# A nanobody against a DUF2917 protein, substitution by substitution

The starting design was a 118-residue nanobody set against the strands and adjoining loops of a DUF2917 domain-containing protein from Betaproteobacteria. Nothing here was measured: every structure and outcome is a computed prediction.

Target sequence: MEDRNMVPILQAVNAVPLHISLRRRETLLVRGSGRVCCEAGEVWLTESGSSGDNILVAGDGWSLRPGIEVVLSTLAGARLSICSRPEAAV

Starting nanobody: EVQLVESGGGLVQPGGSLRLSCTASGMIDDIFHMGWYRQAPGNQRELAATIFDGGATYYADSVKGRFTISRDKNTVYLQMNSLKPEDTAVYYCHLKAVLSSYRLGSYWGQGTQVTVSS

Backbone model:
């Protein structure tokens, strides 16, 4: 089965956080509005509207904007939570 | 110092084809993935196509079936067929490179203009 030629694409549409484990050298593409939070490990984030590097470690988050795709990459593995609802104000 | 050199842009008629290339050079331990972003005037930069570690590919919906990304070592190619005026943009090569066993780096080319016009 040759479905490994596709990178997983996730649409952030759920209000309940979706927990995802990325293995070594895995990539995840995310769209939608909401938030990505790094729970463990390190994730390198590329956002289509930005040329800078963004690194998330445990406790870090990133706000997803509509129409902006985000590519998440990890060297050693990471655990993420992704949801469509922005984190509530403290 | 990592450098990206892009080529292959230009002016082409609707329905035509172009092949972009981008070669990475410098002190690179390994290439994590390479791809192409594009930016039309007045728009934000968007991801057009990427070839990832292991050979998996991604294409934006707007280019699927018309664009093909491929990679040979440090060079990534974008074959653009059935070009439309909407494909007019500056195309930027993007490299995510392995800098150490636990660190990636992101690098961008200077951009190459593609213009699709009669």

Numbering runs sequentially along each chain and follows no antibody scheme.

In CDR1, D30 formed a salt bridge with target R25, and F32 lay against target R25, S73 and L75. In CDR2, F52 and Y58 covered a patch made of target V7, I9, T27 and L29, with Y58 also hydrogen-bonding to target R31 and E69. CDR3 placed L104 on target W44 and L75, while K96 hydrogen-bonded to target T46 and S73, and S106 to target D53. Framework residues Y37 and W108 met the target loop carrying S48 and S51.

## Step 1: F32M

With F32M in CDR1, predicted affinity rose above that of the start. Methionine kept the ring's contacts with target R25 and S73 but gave up L75, while neighbouring binder H33 gained packing against target V71 and a hydrogen bond to S73. The slimmer, flexible side chain may have let the loop settle closer. This became the working design.

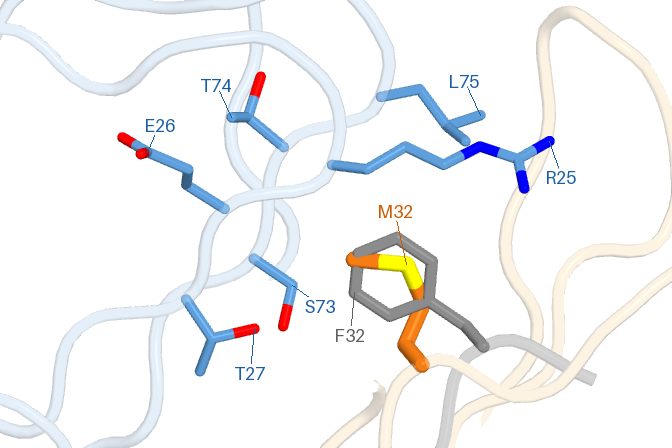
F32M beside target R25, S73 and L75, with the old side chain in gray, the new one in orange and target residues in blue. Only one of the repeated predictions is pictured each time, with dashes for its possible hydrogen bonds; the text goes by what most predictions agree on, which may be fewer bonds.

## Step 2: S106R

S106R rendered the nanobody a far weaker predicted binder and was dropped. The CDR3 serine had made a backbone hydrogen bond to target D53, and the variant could not be placed reliably. Arginine near an aspartate sounds attractive, but binder K96 already brought a positive charge to this region, and a second may have been hard to accommodate.

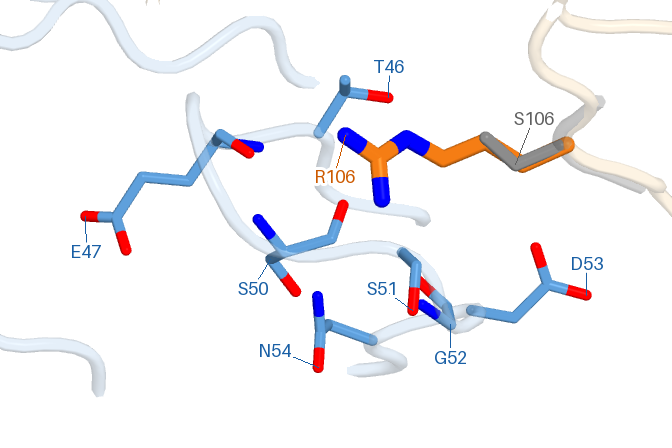
S106R laid onto the earlier design's pose, near target T46, G52, D53 and N54.

## Step 3: R103K, L104D and G105S

On combining R103K, L104D and G105S in CDR3, predicted binding went down sharply, and no dependable pose emerged. Binder R103 and G105 had only grazed the target, whereas L104 had rested on target W44, S73 and L75 and made a backbone hydrogen bond to W44. A carboxylate on that greasy patch is the likeliest culprit, though the substitutions were not separated. None was kept.

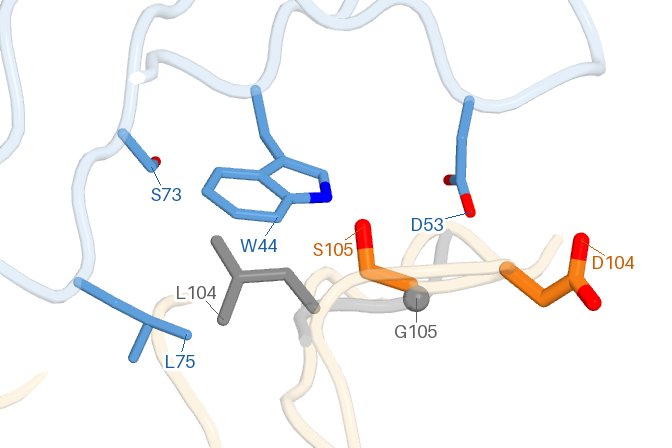
L104D and G105S laid onto the earlier design's pose, with target W44, D53, S73 and L75.

## Step 4: L104T

The L104T variant looked like a much worse binder than the working design in the prediction, and was discarded. Its placement was uncertain, but this time the loss belonged to one position. Threonine is shorter and more polar than leucine, and probably could not cover target W44 and L75.

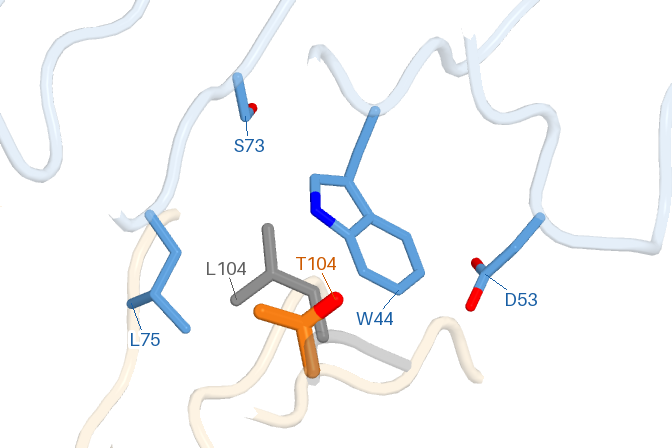
L104T with target W44, D53, S73 and L75.

## Step 5: T57L, Y58D and L104N

The set T57L, Y58D and L104N was predicted to underperform the working design badly, and gave no trustworthy pose. Binder T57 had been peripheral, but Y58 had supplied both packing and hydrogen bonds, and L104 had covered target W44. Putting small polar residues at these two sites plausibly undermined CDR2 and CDR3 together. The working design stood.

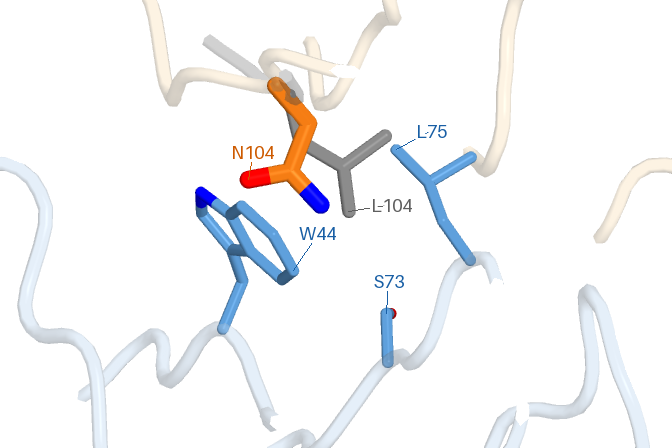
L104N laid onto the earlier design's pose, beside target W44, S73 and L75.

## Step 6: K96M and S106R

For K96M with S106R, computed binding improved, and both were carried forward. M96 traded the lysine's hydrogen bond to target T46 for packing on W44. Binder R106 lay against target W44, formed a salt bridge with D53, and hydrogen-bonded to T46 and the backbone of L45 and G52. Framework Q44 and R45 picked up target G49, although binder L104 lost its backbone hydrogen bond.

The same arginine had fared very poorly in step 2, and K96M was the only difference. Removing the lysine's charge probably allowed arginine to approach target T46. Whether methionine would help on its own was not tested.

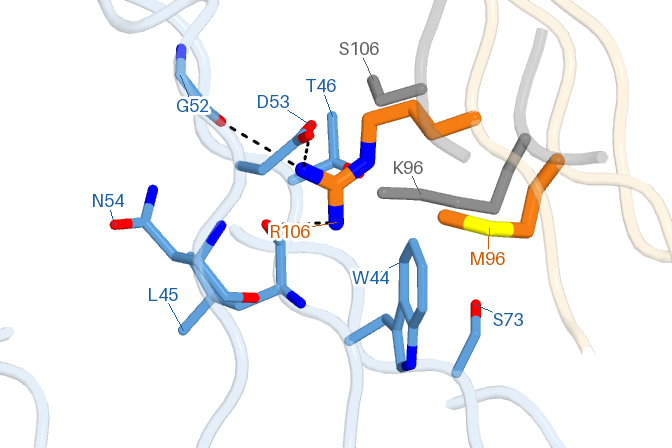
K96M and S106R among target W44, L45, T46, G52 and D53.

## Step 7: H33Y

H33Y increased the predicted affinity and joined the working design. Tyrosine preserved the histidine's packing on target T27 and V71, but hydrogen-bonded to T46 in place of S73. Its longer reach apparently offered a better polar partner at no cost in packing.

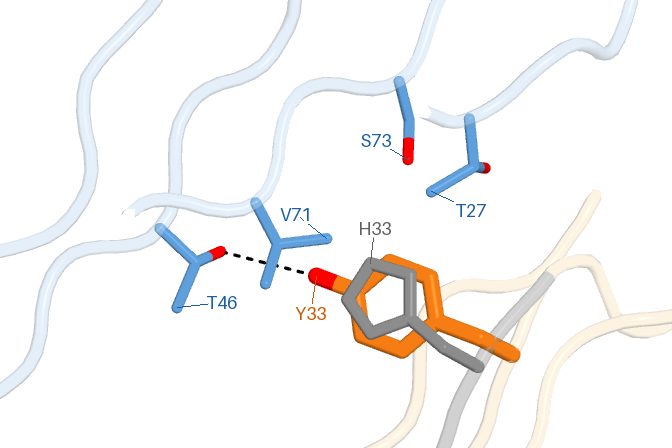
H33Y with target T27, T46, V71 and S73.

## Step 8: A56S

A56S left the nanobody's predicted binding about the same and was not adopted at this step. The CDR2 alanine had no persistent contact in the working design, while serine touched target M6. That contact, near the target's N terminus, seemed to be worth little.

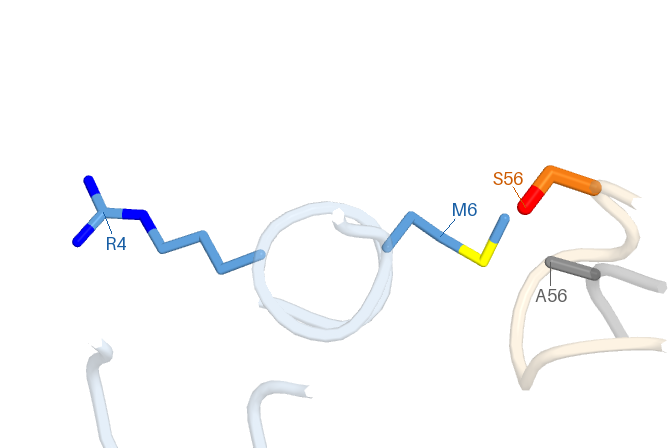
A56S near target R4 and M6.

## Step 9: F52Y

With F52Y, modelled binding fell steeply, so phenylalanine stayed. The ring had rested on target T27 and L29, and tyrosine held only T27. Binder L47 also lost target E69, and binder D61 lost its salt bridge to target R31, though W108 gained contact with target S51. The added hydroxyl may have fitted poorly on this largely nonpolar patch and shifted the nearby framework.

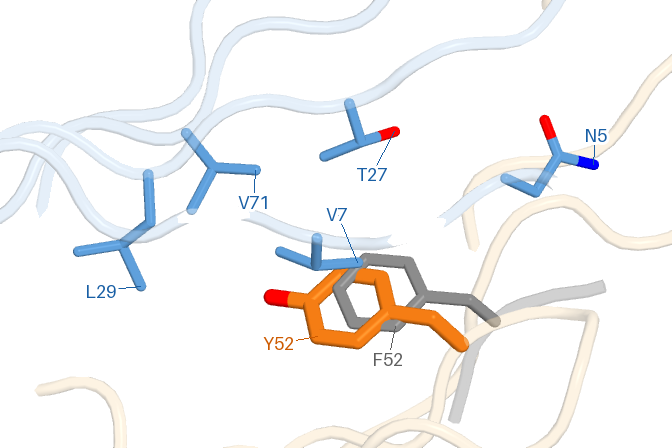
F52Y beside target V7, T27, L29 and V71.

## Step 10: Y58L, Y59A and S100F

The variant carrying Y58L, Y59A and S100F looked like a far poorer binder in the model and was set aside without a credible pose. Binder Y59 and S100 had made little or no contact. Y58 had packed against target L29, R31 and E69 and hydrogen-bonded to the latter two. Leucine's side chain cannot make those bonds, which suggests a cause without clearing the other substitutions.

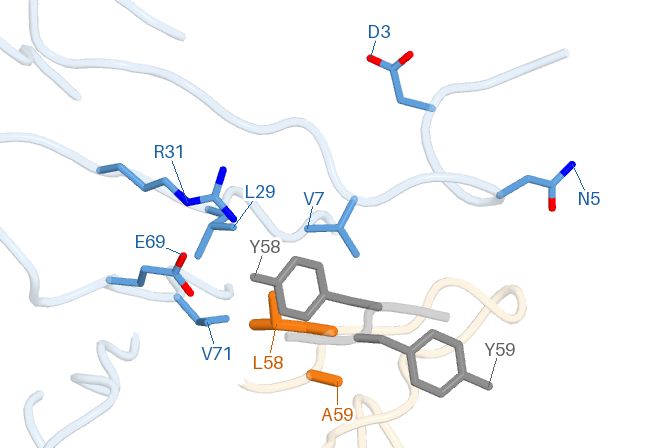
Y58L and Y59A with target V7, L29, R31 and E69.

## Step 11: R106Y

R106Y underperformed the working design in predicted binding and was not retained. Tyrosine hydrogen-bonded to the backbone of target G52, D53 and N54, but lacked the arginine's salt bridge to target D53 and its packing on W44. Neutral hydrogen bonds apparently could not replace that combination.

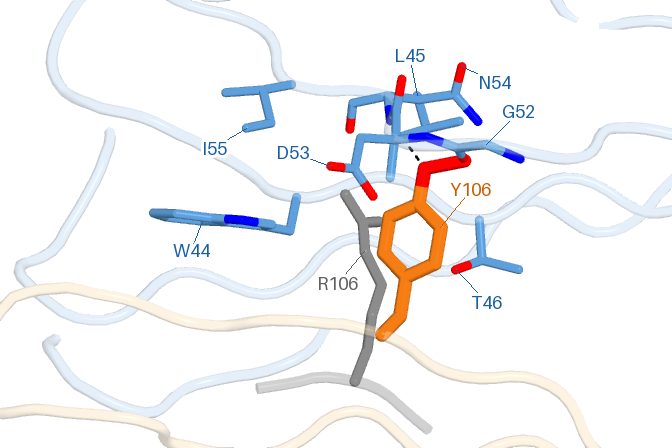
R106Y among target W44, G52, D53 and N54.

## Step 12: D30N, A56S and Y102E

For D30N, A56S and Y102E together, the prediction was improved binding, and all three entered the working design. N30 gave up a salt bridge and only brushed target R25, S56 lightly touched target V7, and E102 remained as marginal to target L75 as the tyrosine had been. These contacts do not explain the gain, and no single substitution can take the credit. A56S alone had made no clear difference.

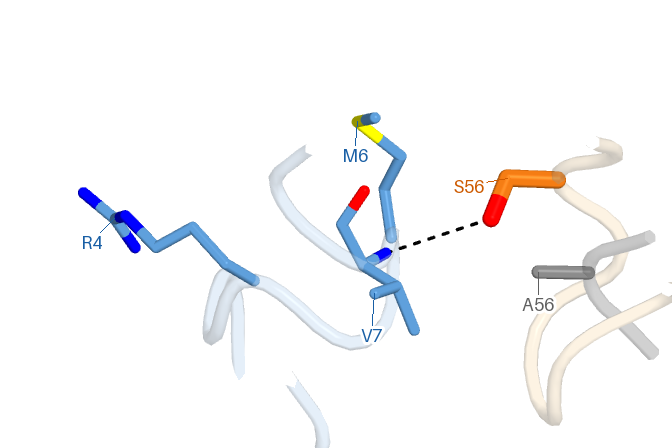
A56S near target R4, M6 and V7.

## Step 13: M32L and L104I

With M32L and L104I, expected affinity decreased, and neither was kept. I104 retained contact with target W44 and L75, while L32 held target R25 but lost S73. That loss hints that unbranched methionine fitted better, although the altered shape at binder position 104 could also have contributed.

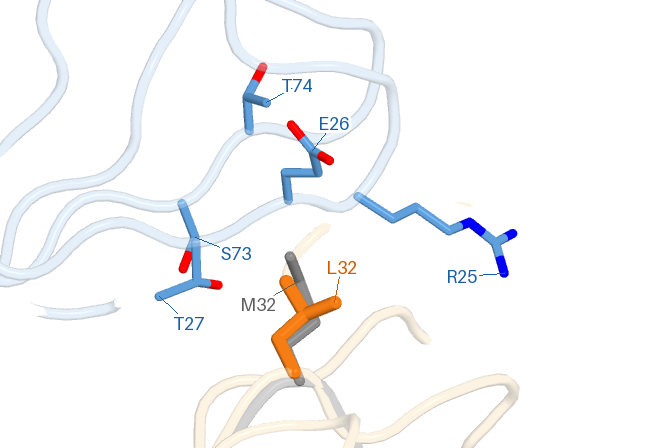
M32L beside target R25, T27 and S73.

## Step 14: D29G, F52Y and Y58H

D29G, F52Y and Y58H rendered the nanobody much less potent in predicted binding and were rejected. Glycine removed the salt bridge that binder D29 made with target R25. Y52 again lost target L29, and H58 kept only L29, giving up target I9, R31 and E69. Binder M32 and Y33 also shed contacts, while S56 gained a hydrogen bond to the backbone of target N5. Since F52Y had been very costly alone, the share of the other two is uncertain.

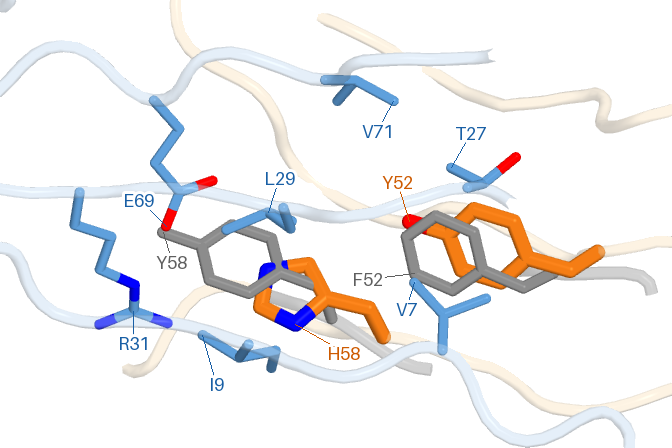
F52Y and Y58H with target I9, T27, L29, R31 and E69.

## Step 15: Y33F, D53N and G54F

On introducing Y33F, D53N and G54F into the binder, computed binding dropped a long way, leaving the working design unchanged. F33 still sat on target T27 and V71 but had no hydroxyl for T46. Binder N53 only skimmed target R25, and F54 reached target M1. In the framework, L47 lost its backbone hydrogen bond to target S48, and W108 its contact with target T46. Disruption around T46 is a reasonable explanation, though Y33F was not isolated.

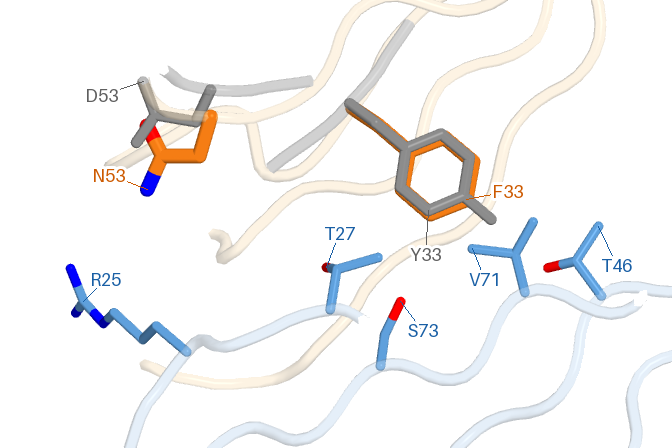
Binder Y33F and D53N with target R25, T27, T46 and V71.

## Step 16: R106S

The R106S variant looked like a weaker predicted binder than the working design, so arginine remained. Serine still touched target W44 and hydrogen-bonded to target D53, but the salt bridge and the bonds to target L45, T46 and N54 were gone. Binder L47 also lost its bond to target S48. New contacts from L104 to target T74 and from W108 to target D53 apparently did not compensate.

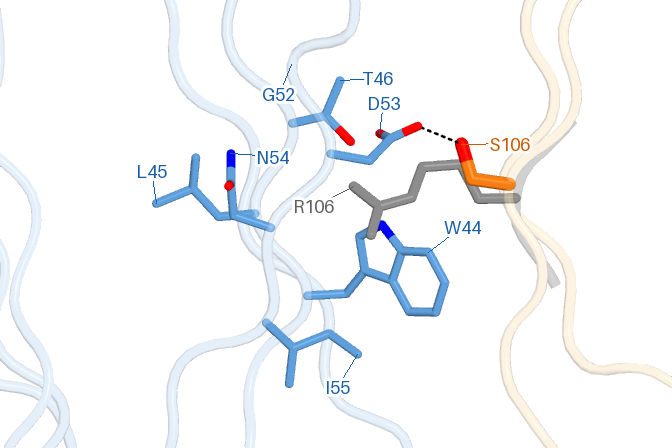
R106S among target W44, L45, T46, D53 and N54.

## The final design and what the target favors

The best design was the one reached in step 12, carrying D30N, F32M, H33Y, A56S, K96M, Y102E and S106R. It was predicted to bind far better than the start, with a confidently modelled interface.

Final nanobody: EVQLVESGGGLVQPGGSLRLSCTASGMIDNIMYMGWYRQAPGNQRELAATIFDGGSTYYADSVKGRFTISRDKNTVYLQMNSLKPEDTAVYYCHLMAVLSSERLGRYWGQGTQVTVSS

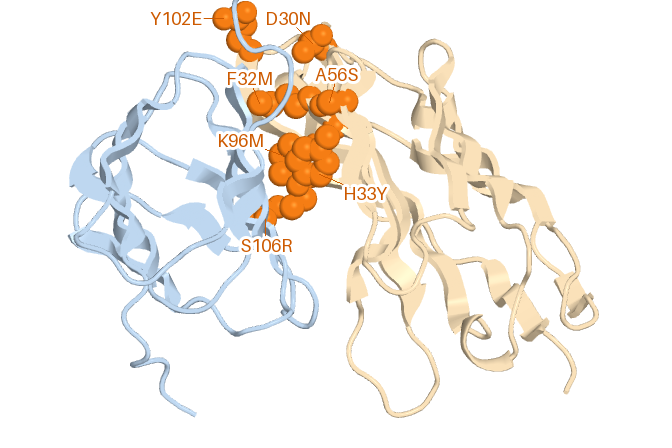
The whole final complex, with the target in pale blue, the binder in pale orange and side chains that differ from the start as orange spheres.

In CDR3, the predictions favored nonpolar cover for target W44 and L75, supplied by M96 and L104. They preferred arginine to tyrosine or serine at binder position 106, where it paired with target D53, provided position 96 held methionine in place of lysine.

In CDR1, they favored flexible M32 against target R25 and S73, and Y33 with its hydroxyl reaching target T46, while D29 supplied the salt bridge to target R25. In CDR2, they favored F52 on target V7, T27 and L29, and Y58 spanning target I9, L29, R31 and E69, although Y58 was only ever replaced alongside other residues. The framework added backbone hydrogen bonds from R45 and L47 to target G49 and S48, and a salt bridge from D61 to target R31.

On the binder, the predictions argued against a short polar residue at 104, a hydroxyl on the ring at 52, and K96 together with R106. More tentatively, they also argued against giving up the tyrosine at 33 or 58.